# Shaping a minibinder against a Rhodobacterales protein

The target is a C-type lysozyme inhibitor domain-containing protein from Rhodobacterales.

Target sequence: MRSKLLCFLAFAPVVGHAECLPPETQALSCTLPSGGHLELCWTPQNARLAFDKEPGVPAEVSVPLGNVTGLTAADWASSTLRGVGAGYEVYVSGQVAGMNLIRDGGGTSSYTCATGTVNGSLAELNEAALYAPASKEN

Starting binder sequence: MSEAERRRENRRLAAGLKDEIGQIAEDLKPTAIKYLQAGDSENYVAYTTAVHQEAAKLLKEIVELLA

Predicted complex (target, then binder):
């Protein structure tokens, strides 16, 4: 129910709701300085990123897990969700975290998490993205 | 070659590609962190975008090997 949520919430859009919903696993969450939240959630099938583009203006993207490109190093990680017309990068290095919306036609919108509000990590999502496509084939 | 042998070899090759992705991330890290600490989103995105595209190609190879 998913993009599947259409039968649940099609009538009452989830405005500014960034929390992960079971059976999703939280990867990263934070508070944005402009009065919003950033939440990256995933299942073996997809990754869902919810954030406020502007105060009170929610946005959400969901992609198959195979459309997530992850980079994990000690003390820095990044997950990029390949959407239609844009890439959505979420990054973290300690308490420095945020996202970049990178439009295919040019232009970037950057969102930086408020210090002290960052929870979670990207390593588990990035590892799952390596194996989810193989699990789909089998 | 048996199917079991092929799957074992493909897992070995995929592990090598996973290690390569890890090395790419470690090589990228110092400059990525420098731009993040400076609040330089434009240079951060410019620097990391091509690297993410390279990593996506390696991920596709891993998926194909483990299919």
């Amino acid at each position: 129910m998913r993009s599947k949520l259409l039968c649940f919430l099609a009538f009452a859009p989830v405005v500014g709701h960034a929390e992960c919903l079971p059976p999703e696993t939280q990867a990263l969450s934070c508070t944005l300085p402009s009065g919003g939240h950033l939440e990256l959630c995933w299942t073996p099938q997809n990754a869902r990123l919810a954030f406020d583009k502007e105060p009170g203006v929610p946005a959400e993207v969901s992609v198959p897990l195979g459309n997530v490109t992850g980079l994990t190093a000690a003390d820095w990680a990044s997950s990029t969700l390949r959407g239609v017309g844009a890439g959505y990068e979420v990054y973290v290095s300690g308490q420095v975290a945020g996202m970049n919306l990178i439009r295919d036609g040019g232009g970037t919108s950057s969102y930086t998490c408020a210090t002290g509000t960052v929870n979670g990590s990207l390593a588990e999502l990035n590892e799952a993205a390596l194996y989810a496509p193989a699990s789909k084939e089998n | 070659m048996s199917e079991a042998e092929r799957r074992r070899e493909n897992r070995r090759l995929a592990a090598g590609l996973k290690d390569e992705i890890g090395q790419i991330a470690e090589d990228l890290k110092p400059t990525a962190i420098k731009y993040l600490q400076a609040g330089d989103s434009e240079n951060y995105v410019a620097y990391t975008t091509a690297v993410h595209q390279e990593a996506a190609k390696l991920l596709k190879e891993i998926v194909e090997l483990l299919a």

All structures and binding changes described here are computed predictions, not experimental observations.

## Helix 1 and the target loop

Would the binder swap Lys29Leu leave it binding any differently from the starting design, the first reference? Yes, it is predicted to bind far more weakly. In helix 1, Lys29 lies against target Ala73 and Trp76 and hydrogen-bonds to the backbone of target Ala74. The variant cannot be placed reliably, so a poor fit for branched leucine is only a guess.

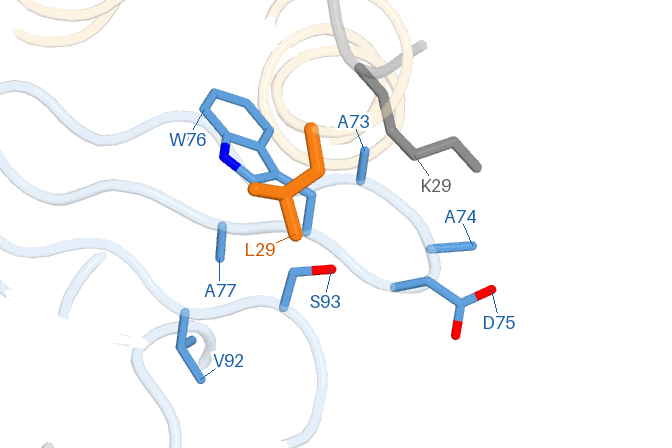
Lys29Leu overlaid on the earlier pose, with the old side chain gray, the new one orange, and target residues including Ala73, Ala74 and Trp76 blue. Each close-up shows one of several predicted models, with close polar atoms joined by dashes; the text counts only contacts that most of the models share.

Following Ala25His, how does the binder compare with the reference? Its computed binding is far worse. The binder's Ala25 nestles against target Leu71, Thr72 and Ala73. No dependable pose emerges with histidine, whose ring probably needs more room than this spot offers. Alanine stays.

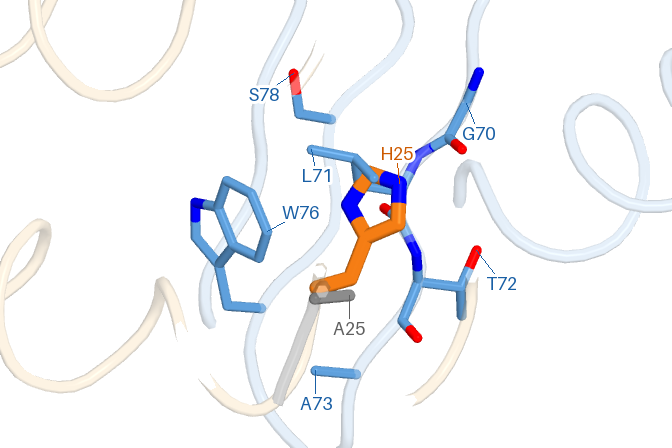
Ala25His overlaid on the earlier pose, beside target Leu71, Thr72 and Ala73.

## The end of helix 2 and position 29

Does Val63Ala leave affinity intact? Predicted affinity actually rises, making this variant the reference. Near the end of helix 2, valine touches target Pro133, whereas alanine meets target Ala134. The smaller side chain may settle more easily against this loop.

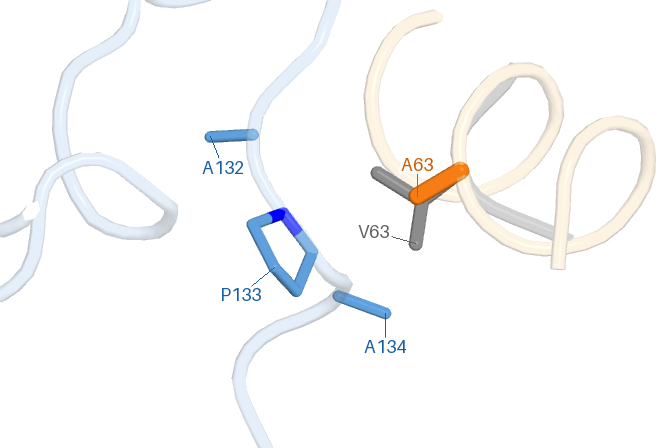
Val63Ala beside target Ala132, Pro133 and Ala134.

Is binding preserved, improved or reduced following Ala4Glu, Lys29Ala and Ala63Val? It is predicted to be preserved, and the reference stands. Binder position 4 makes no lasting contact either way. Ala29 keeps target Trp76 but loses Ala73 and the backbone hydrogen bond, while Val63 touches target Pro133 and Ala134. That hydrogen bond seems dispensable, though the swaps could offset one another.

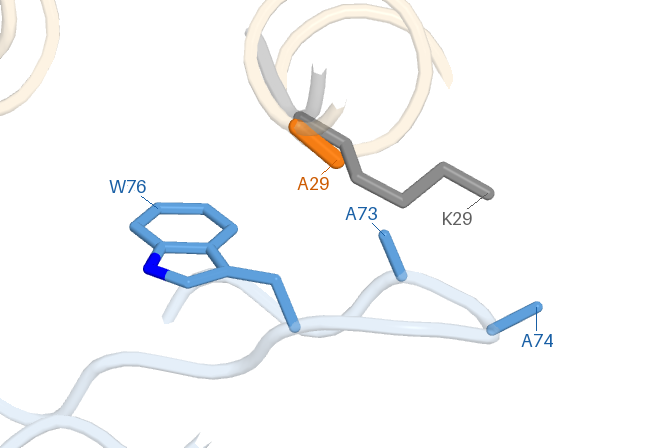
Lys29Ala beside target Ala73, Ala74 and Trp76.

Would you keep or drop a variant with Lys29Ala and Leu59Lys? Keep it; modelled binding improves, and both swaps enter the reference. Ala29 again holds only target Trp76. Leu59 rests on target Thr69 and Leu130, whereas Lys59 lies along target Val68, Ala129 and Leu130 and hydrogen-bonds to the target backbone at Gly66 and Val68. Lysine's greasy stem and polar tip plausibly suit this mixed surface, although neither swap is tested alone.

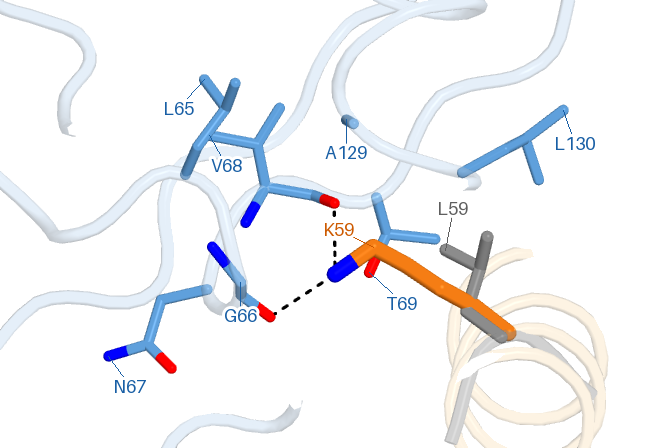
Leu59Lys among target Gly66, Val68, Thr69, Ala129 and Leu130.

## Along both helices

After Thr49Ser, how well does this binder bind? It is expected to bind about as well as before, so threonine stays. In helix 2, Thr49 only grazes target Ile102, and serine makes no persistent contact. The missing methyl group apparently contributes little.

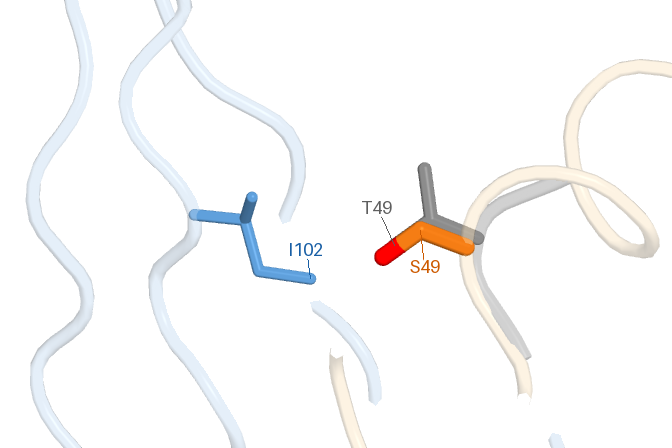
Thr49Ser near target Ile102.

Would Ala63Val with Leu66Met make the binder bind any differently? No, the prediction is essentially the same, and neither is adopted. Val63 trades target Ala134 for Tyr131 and Pro133, while binder position 66 loses its hold on target Tyr131. Gains and losses at this end of the helix may balance.

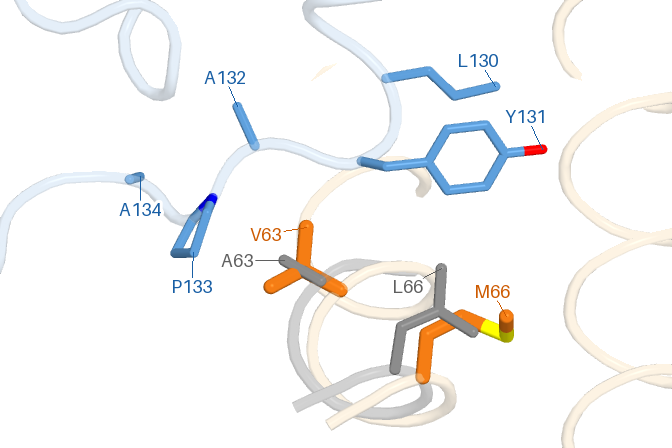
Ala63Val and Leu66Met near target Tyr131, Pro133 and Ala134.

Following Ala32Ile, Val45Asp and Lys59Trp, how does the binder compare with the reference? It is predicted to bind far worse and is set aside. Binder position 32 still touches target Trp76. Asp45 hydrogen-bonds to target Asn100 but loses valine's contact with target Ile102. Trp59 covers target Thr69, Gly70, Ala129 and Leu130 without lysine's backbone hydrogen bonds. Losing those bonds, or putting a charge near a hydrophobic side chain, could be costly, but the causes cannot be separated.

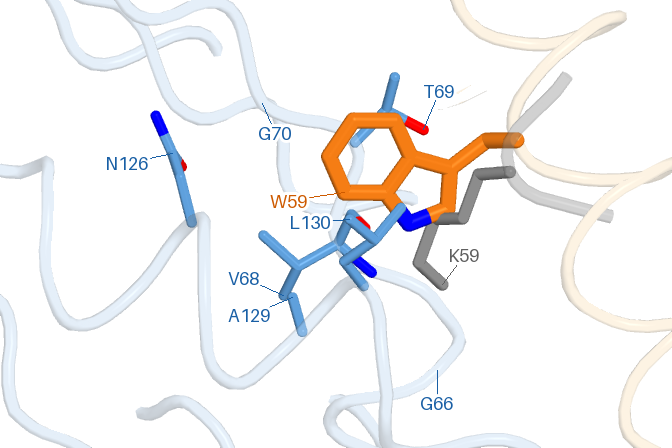
Lys59Trp among target Gly66, Val68, Thr69, Gly70 and Leu130.

## Around the target's Trp76

Does Ala32Phe leave affinity intact? Yes, computed affinity holds, and the reference keeps alanine. Both side chains touch target Trp76. With phenylalanine, the binder gains contacts elsewhere, but its Leu28 loses that tryptophan, so the added bulk may just redistribute packing.

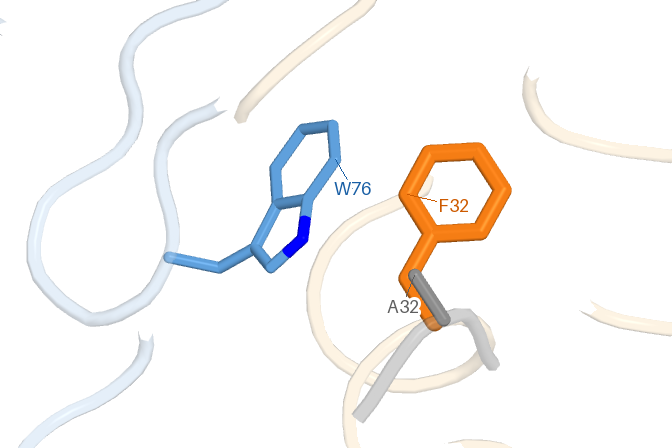
Ala32Phe beside target Trp76.

Is binding preserved, improved or reduced following Ile33Ala and Lys60Arg? Modelled binding is preserved, and neither swap carries forward. Ile33 leans on target Asp75 and Trp76, whereas alanine merely brushes target Ser93. Binder position 60 has no stable contact before or after. The contacts do not explain why the lost packing is tolerated.

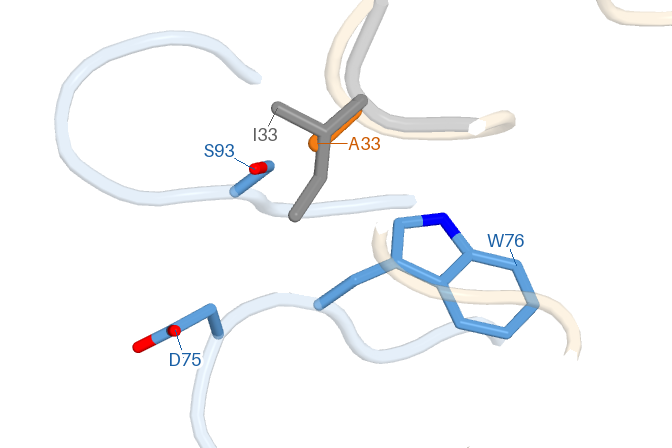
Ile33Ala near target Asp75, Trp76 and Ser93.

## The target's strands and their surroundings

Would you keep or drop a variant with Lys18Leu and His52Met? Either would do; predicted binding doesn't shift, so the reference remains. In helix 1, Leu18 gives up a salt bridge to target Glu127, keeps Leu130 and adds Tyr131. In helix 2, Met52 loses hydrogen bonds to target Ser78 and Thr80, keeps Leu71 and adds Trp76 and Glu89. New packing may compensate for the polar losses.

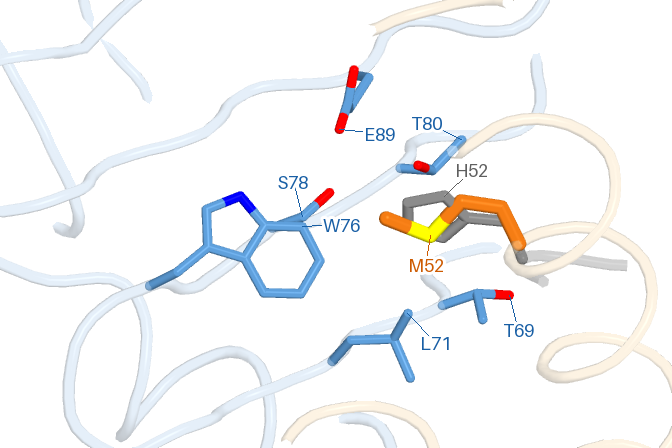
His52Met among target Leu71, Trp76, Ser78, Thr80 and Glu89.

After Val45Gln and His52Gln, how well does this binder bind? About as well as before, by prediction, and neither swap is retained. Gln45 loses target Ile102 but hydrogen-bonds to target Asn100 and Ser110. Gln52 bonds to target Ser78 and Glu89 instead of Ser78 and Thr80. Such bonds replace ones to water, which may be why they bring no net gain.

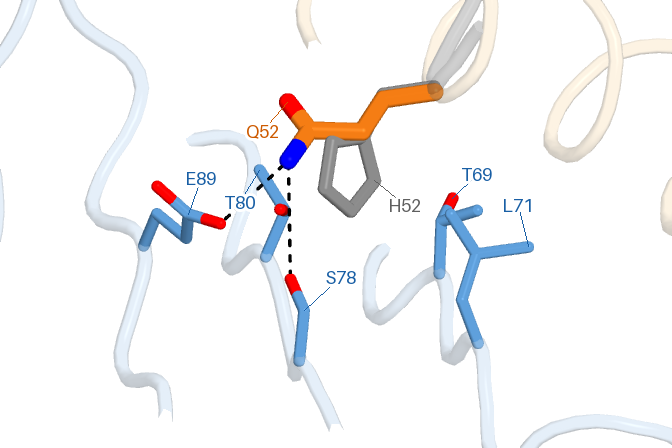
His52Gln near target Ser78, Thr80 and Glu89.

Would Leu28Ala, Leu36Ile and His52Glu leave the binder binding any differently? Yes, it is predicted to bind more strongly and becomes the reference. Ala28 largely withdraws from target Trp76, while Ile36 keeps target Tyr91 and adds Val96. Glu52 exchanges histidine's hydrogen bonds for one to target Thr69 and lies against both Thr69 and Thr80. The binder's Thr48 and Val51 also pick up target Trp76 and Leu71, respectively. The helices may sit better overall, but no single swap can take the credit.

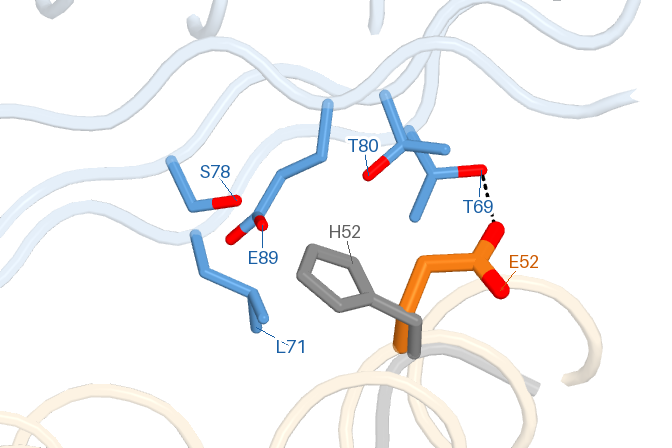
His52Glu near target Thr69, Ser78 and Thr80.

Following Tyr44Met, how does the binder compare with the reference? Its modelled binding is worse, so tyrosine stays. Early in helix 2, Tyr44 hydrogen-bonds to target Trp76 and Glu89 and presses against Glu89 and Tyr91. Methionine retains only target Tyr91, suggesting that a flexible nonpolar chain cannot replace a ring bearing a hydroxyl.

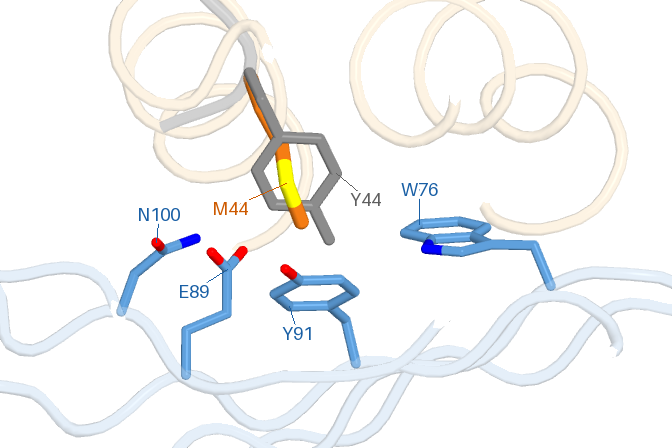
Tyr44Met among target Trp76, Glu89 and Tyr91.

Do Ile33Ala, Ile36Leu and Glu52Arg leave affinity intact? Yes, expected affinity is intact, and the reference is unchanged. Ala33 loses target Trp76, and Leu36 loses target Val96. Arg52 still lies against target Thr69 and Thr80, without glutamate's hydrogen bond. A negative charge therefore seems unnecessary at binder position 52.

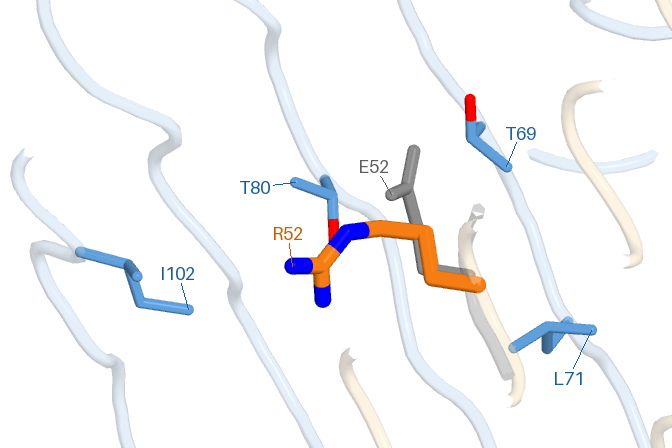
Glu52Arg near target Thr69 and Thr80.

Is binding preserved, improved or reduced following Glu26Ile? It is computed to be preserved, and glutamate remains. In helix 1, Glu26 touches target Ala73 and hydrogen-bonds to the backbone of target Ala74, whereas isoleucine only skims Ala73. These contacts apparently add little.

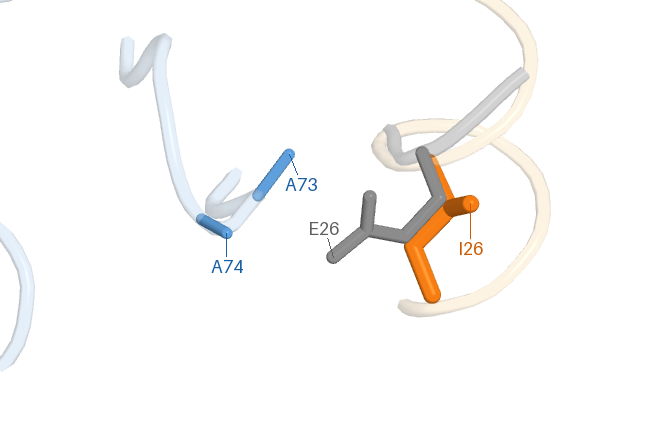
Glu26Ile beside target Ala73 and Ala74.

## The whole interface

The best design overall carries Leu28Ala, Lys29Ala, Leu36Ile, His52Glu, Leu59Lys and Val63Ala. It is predicted to bind far better than the start, with a confidently modelled interface.

Final binder sequence: MSEAERRRENRRLAAGLKDEIGQIAEDAAPTAIKYIQAGDSENYVAYTTAVEQEAAKLKKEIAELLA

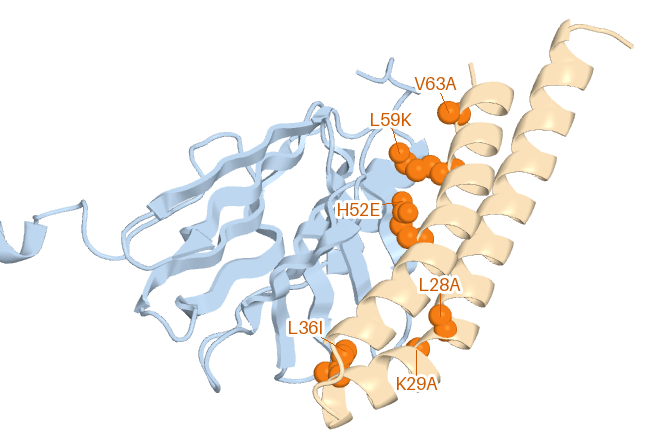
The final complex, with the target pale blue, the binder pale orange, and side chains that differ from the start as orange spheres.

On binder helix 1, the predictions favor small side chains facing the target stretch from Leu71 to Trp76: alanine at 25 and, in combination with other swaps, at 29. Alanine suffices at 32, and the best design sets hydrophobic Ile36 against target Tyr91 and Val96.

On helix 2, they favor tyrosine at 44, bonding to target Trp76 and Glu89, and alanine at 63, although valine does as well in some combinations. Combined swaps also support lysine at 59, reaching the target backbone. Position 52 carries glutamate in the best design but accepts varied chemistry, and position 45 accommodates valine or glutamine.

The predictions argue against histidine at binder position 25, leucine at 29, methionine at 44, and Ile32, Asp45 and Trp59 together.